The target is a carrier domain-containing protein from Mycobacteriaceae.

Target sequence: MTHTDQSDRVEMVTREIIEMIRSEVPAANLTAESALQEGGMDSLRVMSLVLRIEARYDIELDADDGGDLRTVRDLAQLVLRRVDGQP

Starting binder sequence: SNLTPEERKQQGREQMKAVYREIIERHEKGLIPYPGTVEDIMVAVKQIVKEKGYDPQVIVMLEALLKLMFGQ

In silico complex, binder last:
């Protein structure tokens, strides 16, 4: 039960991040399990994405939080950790 | 006088946004090539930070975030 609620939150944020990427790269065909690089993102678009995420969720992304981000779902999980108040 | 830790963090974030916008503008004007890799964008970041007198920590913050996200 409690695990299902967190999974729903991760899924929602994942979809929102995919939509953000598609707004920059309309041809992107991403799923939650896609590597972030598969969206056709270059360094400038990655910088844009970070800033959009920070503004959308009112958070600050920090490399110390991420460890090893491989997939869109991993990024969504990081975002939620920051939303939930991790300094 | 010195900024508090929280004020410095906010200033750094504002400066990160300013660096991003400046890079887009310079690329649109043909002043820099499109920065496709982390190495390429960091050349531009360092130049802008130096020119604008921004906090050098912005360079460290941006590079770490880009490498985490870009997987390089």
């Amino acid at each position: 039960m409690t695990h299902t609620d967190q999974s729903d939150r991760v899924e929602m944020v994942t979809r929102e991040i995919i939509e953000m990427i598609r707004s920059e790269v309309p041809a992107a065909n991403l799923t939650a399990e896609s590597a972030l690089q598969e969206g056709g993102m270059d360094s400038l678009r990655v910088m844009s994405l970070v800033l959009r995420i920070e503004a959308r969720y009112d958070i600050e992304l920090d490399a110390d939080d991420g460890g090893d981000l491989r997939t869109v779902r991993d990024l969504a999980q990081l975002v939620l950790r920051r939303v939930d108040g991790q300094p | 006088s010195n900024l508090t830790p929280e004020e410095r963090k906010q200033q750094g974030r504002e400066q990160m946004k300013a660096v991003y916008r400046e890079i887009i503008e310079r690329h649109e004007k043909g002043l820099i090539p499109y920065p496709g890799t982390v190495e390429d964008i960091m050349v531009a970041v360092k130049q802008i930070v130096k020119e604008k007198g921004y906090d050098p920590q912005v360079i460290v913050m941006l590079e770490a975030l880009l490498k985490l996200m870009f997987g390089q």

All structures here are modelled, and all effects on binding are predicted from them rather than measured.

Trial 1 makes R13Y+A64F in the starting binder, the initial template. R13 forms salt bridges with target E54 and E60, while A64 only grazes target A63. The pair is computed to be strongly unfavorable, and the variant cannot be placed reliably on the target. Removing a positive charge beside two acids is a plausible cause, though the added bulk at position 64 may also contribute.

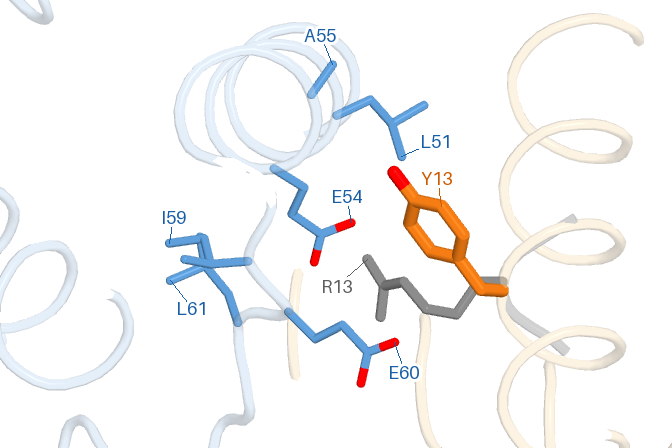
R13Y overlaid on the template's pose near target E54 and E60, with the old side chain gray, the new one orange and target residues blue. Throughout, dashed lines are the polar contacts of just the one model drawn; the text goes by what most predictions agree on, which may be fewer bonds.

Trial 2 tests I23T in the binder's first helix, where isoleucine brushes target L44. The mutation is computed to be neutral and is not kept. T23 rests against target M47, while binder P35 loses its contacts with target S43 and L44, so gain and loss may cancel.

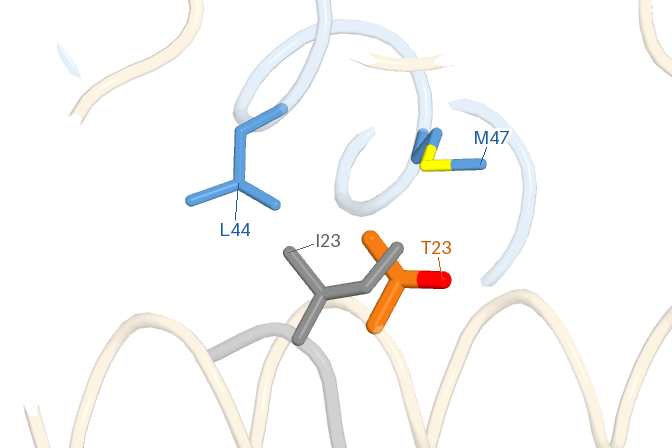
I23T beside target L44 and M47.

Trial 3, L68E, replaces a third-helix leucine lying against target G66 and L69. It is computed to be unfavorable. No dependable pose emerges, but a carboxylate probably pays for shedding water in a spot that suits a nonpolar group.

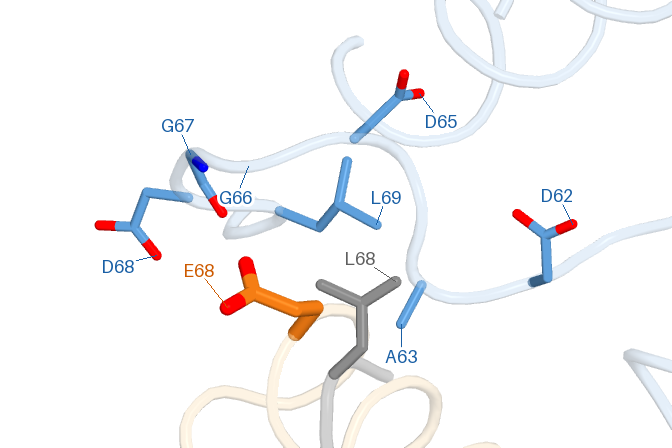
L68E beside target A63, G66 and L69.

Trial 4 combines I23M+L65I. I23 has only its marginal contact with target L44, whereas L65 packs against target L61 and D62. The combination is computed to be unfavorable, and its binding geometry is uncertain. Isoleucine branches closer to the backbone than leucine and may fit the helix less well, but neither mutation is tested alone.

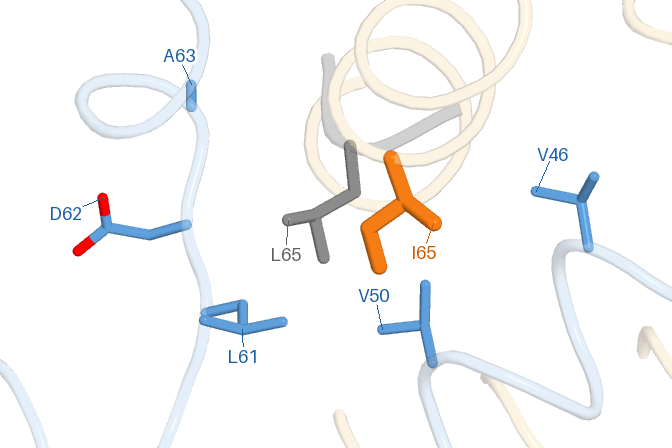
L65I near target V50, L61 and D62.

In trial 5, Y34L changes a loop tyrosine that hydrogen-bonds to target D42 and lies against both D42 and L44. This is computed to be unfavorable. The model offers no trustworthy placement, although leucine lacks both the hydroxyl and the flat ring, and either loss could matter.

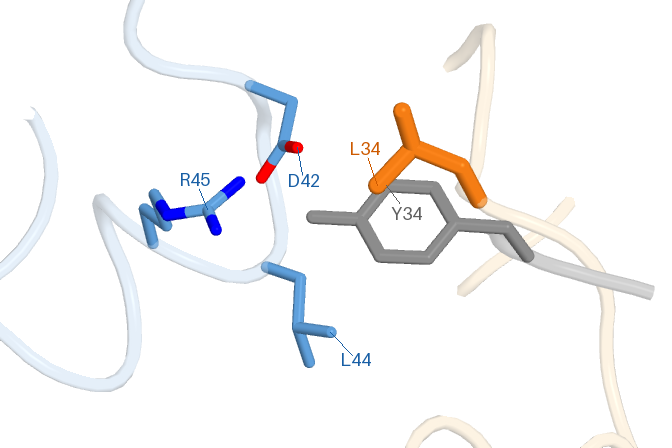
Y34L with target D42, L44 and R45.

Trial 6 makes F70L near the end of the third helix. The phenylalanine contacts target D42, S43 and V46, and its backbone hydrogen-bonds to target Q37. The mutation is computed to be strongly favorable and enters the template. L70 keeps those contacts and adds target M41, suggesting that a smaller, more pliable side chain seats better here. Farther away, target E60 gains a hydrogen bond from binder Q10 and a salt bridge from binder K17, though the binder's acidic E14 also draws near it. The whole binder may have settled differently.

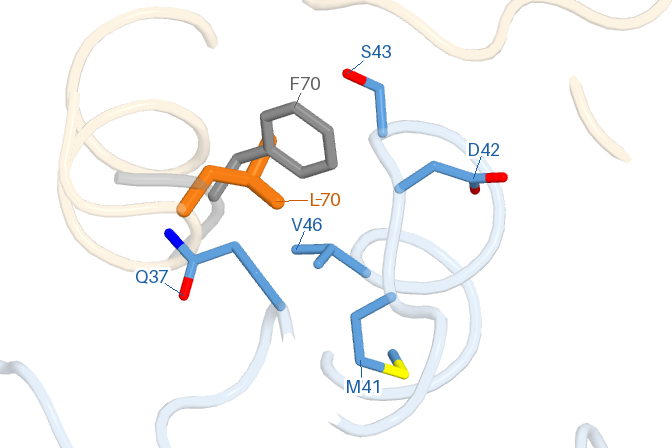
F70L among target Q37, M41, D42, S43 and V46.

Trial 7 applies L68F+L70V. In the new template, L68 touches target A63, G66 and L69, and L70 makes the contacts just described. The result is computed to be strongly unfavorable, with no reliable pose. Phenylalanine may crowd its site while valine falls short of its own, but their effects cannot be separated.

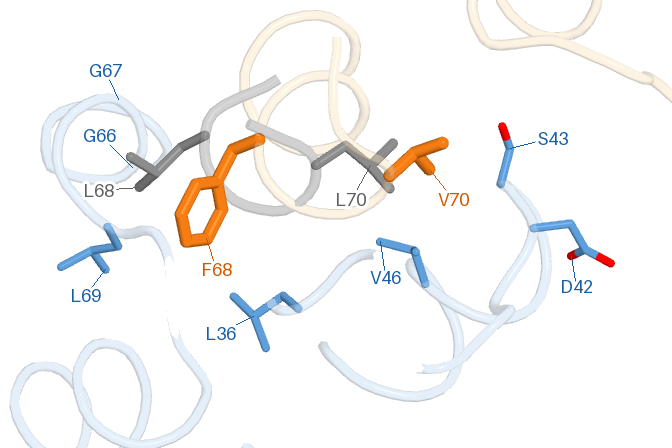
L68F+L70V with target D42, S43, V46, G66 and L69.

Trial 8 introduces I23T+G36S. I23 now sits against target M47, and G36, in the loop, shares a backbone-to-backbone hydrogen bond with target S43. The pair is computed to be favorable, and both mutations join F70L in the template. T23 still touches M47. S36 keeps the backbone bond, bonds further to S43 and packs against target D42, while binder P35 regains a bond to S43 lost with F70L. Serine is less flexible than glycine and may steady the loop, though this trial cannot apportion the credit.

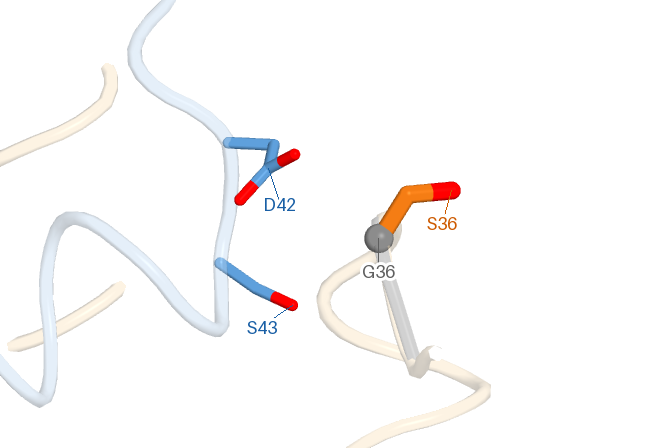
G36S next to target D42 and S43.

Trial 9 is Q10S+Y34F. Q10 hydrogen-bonds to target E60, and Y34 bonds to target D42 while touching it and L44. Together the mutations are computed to be strongly unfavorable. S10 makes no lasting contact, F34 retains only packing against D42, and binder S36 and L70 both lose touch with that aspartate. Removing hydrogen bonds at two separate acidic sites probably explains the cost.

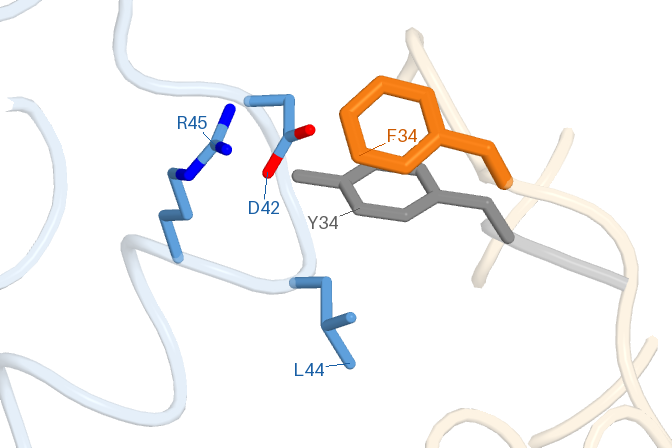
Y34F near target D42, L44 and R45.

Trial 10 tests A64L+L70V. A64 scarcely reaches target A63, while L70 engages target Q37, D42, S43 and V46. This variant is computed to be unfavorable. L64 now packs against A63, but V70 holds only S43 and V46, and binder S36 loses its contacts. Both variants carrying V70 fare poorly, which suggests that valine is too short, although each has a second mutation.

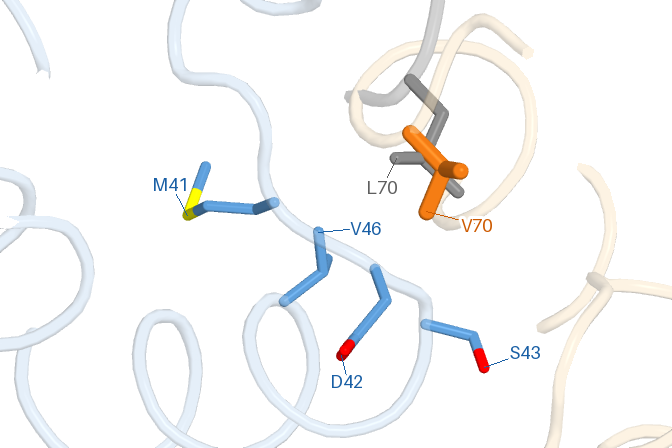
L70V with target M41, D42, S43 and V46, the old binder overlaid on the new pose.

Trial 11 alters the first helix with K17I+Y20E. K17 lies against target E54 and pairs with E60, and Y20 covers target M47, V50 and L51. The change is computed to be strongly unfavorable. I17 still touches E54 but cannot form the salt bridge, and E20 keeps only M47 while bringing negative charge close to E54. Lost hydrophobic cover and poorer charge matching probably both count.

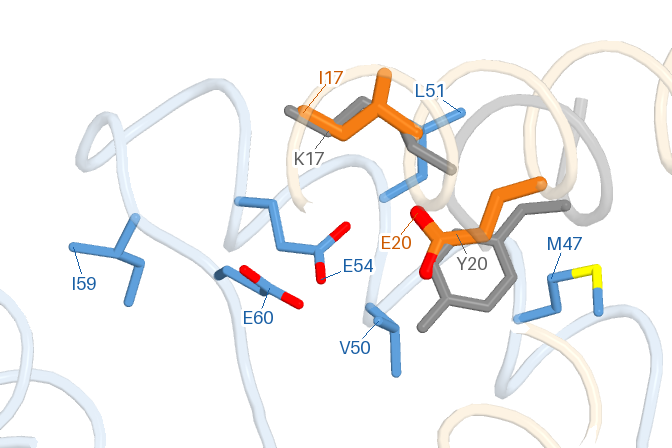
K17I+Y20E facing target M47, V50, L51, E54 and E60.

Trial 12 makes R13L+L68I. In this template, R13 rests on target E60, forms a salt bridge with D62 and sits near the target's positive R82. L68 touches target A63 and L69. The pair is computed to be neutral, so the template stands. L13 packs against E60 and D62, and I68 keeps the leucine's partners. New packing and relief from repulsion by R82 may offset the missing salt bridge.

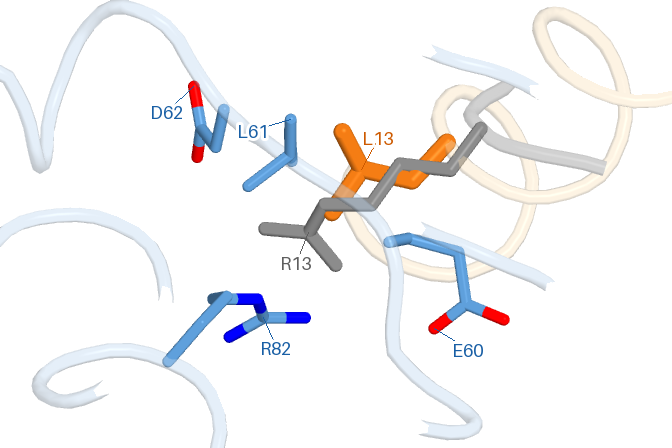
R13L beside target E60, D62 and R82.

Trial 13, R13E+V38S, changes that same arginine beside target E60 and D62, along with a second-helix valine that skims target S43. It is computed to be strongly unfavorable. S38 gains a hydrogen bond to S43, but E13 faces both acids, and binder Y34 loses its hold on target D42. Charge repulsion is a likely cause, possibly compounded by a disturbed loop.

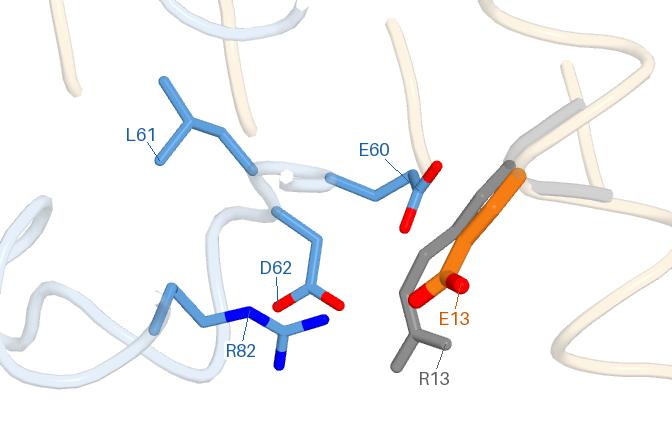
R13E with target E60, D62 and R82.

Trial 14 makes the reversion S36G, removing a serine that lies against target D42 and bonds through the backbone to S43. The reversion is computed to be unfavorable. G36 makes only glancing contact with either residue, and binder R13 loses its salt bridge to target D62. Because T23 remains, this isolates a benefit from serine, plausibly that of holding the loop in a shape suited to hydrogen bonding.

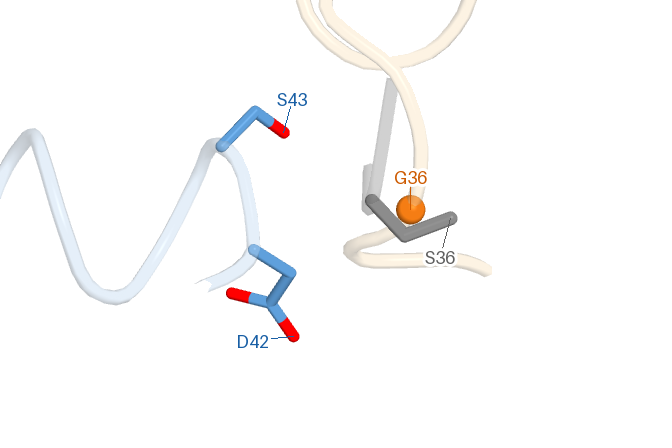
S36G next to target D42 and S43.

Trial 15 combines R13N+Y34Q, replacing the arginine at target E60 and D62 and the tyrosine at target D42 and L44. The outcome is computed to be unfavorable. N13 hydrogen-bonds to E60 and Q34 to D42, yet the salt bridge and ring packing disappear, and binder P35 and S36 lose backbone bonds to target S43. A hydrogen bond alone may not replace tyrosine, though the change at position 13 clouds that reading.

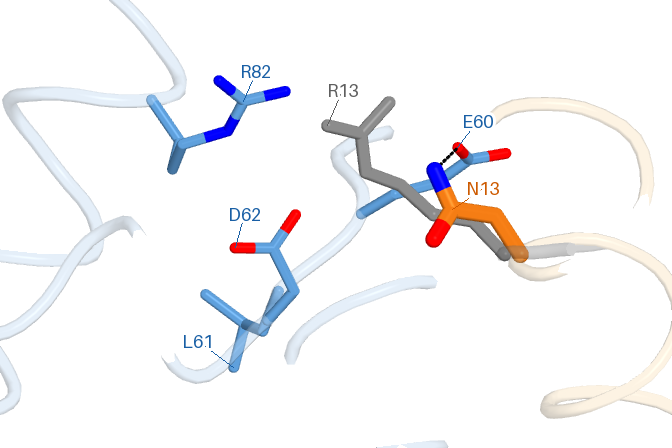
R13N near target E60, D62 and R82.

Trial 16 tests R21L+L70Y. R21 leans on target L51, and L70 fits against target D42, S43 and V46. The pair is computed to be strongly unfavorable and yields no credible pose. Crowding by an aromatic ring at position 70 would agree with trial 6, but R21L may share the cost.

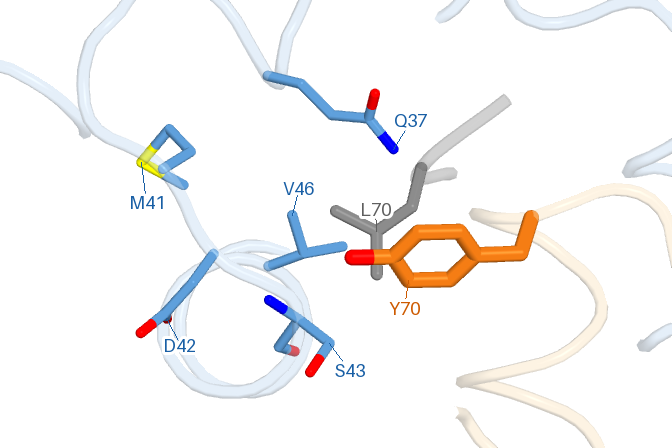
L70Y among target Q37, M41, D42, S43 and V46.

Trial 17 applies T37Q+L68I. The backbone of T37 hydrogen-bonds to target S43, and L68 contacts target A63 and L69. This is computed to be strongly unfavorable. Neither new residue keeps a stable contact, and binder Y34 and P35 lose their links to target L44 and S43, respectively. Since L68I is tolerated alongside R13L, suspicion falls on T37Q reshaping the loop, though no variant isolates it.

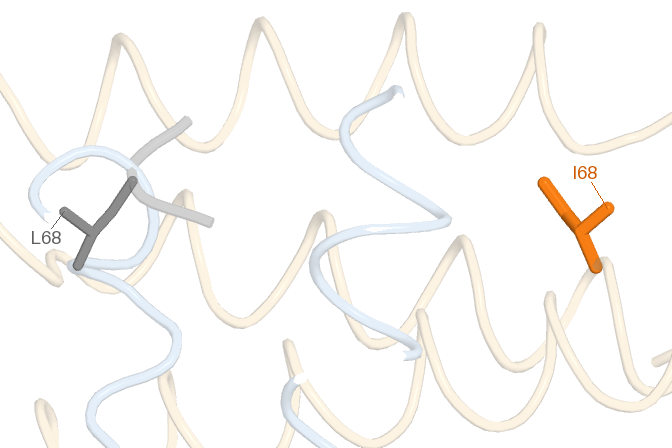
L68I, with the old binder overlaid on the new pose.

The best design overall is the template from trial 8, carrying I23T+G36S+F70L. Relative to the start it is computed to be strongly favorable, and its interface is predicted with confidence.

Final binder sequence: SNLTPEERKQQGREQMKAVYRETIERHEKGLIPYPSTVEDIMVAVKQIVKEKGYDPQVIVMLEALLKLMLGQ

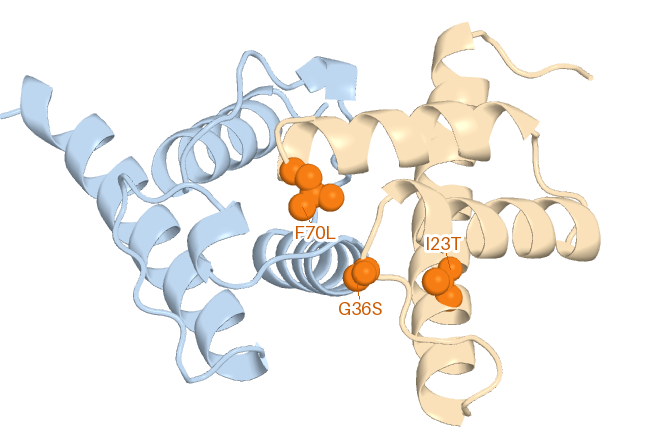
The final complex, with the target pale blue, the binder pale orange and the side chains of I23T+G36S+F70L as orange spheres.

The predictions favor a binder that covers the target's hydrophobic surface around V46, M47, V50 and L51, here using Y20, I41, L62, L65, L66 and M69. At binder position 70 they prefer leucine, clearly over phenylalanine and, on the evidence of paired mutations, over valine and tyrosine. Position 68 is best kept aliphatic, while position 23 accepts isoleucine or threonine.

Against target D42, S43 and L44, they favor a binder loop with tyrosine at 34, offering both ring and hydroxyl, and serine at 36, flanked by P35 and T37 with their backbone bonds to S43. Toward the target's acidic E54, E60, D62 and D64, they favor hydrogen-bond donors and positive side chains, supplied by K9, Q10, R13 and K17, although leucine at 13 appears tolerable.

The choices to avoid are glutamate at binder position 68, leucine at 34 and glycine at 36, each predicted to weaken binding alone. Paired mutations also argue against acids at 13 or 20, aromatic rings at 13 or 68, and glutamine at 37.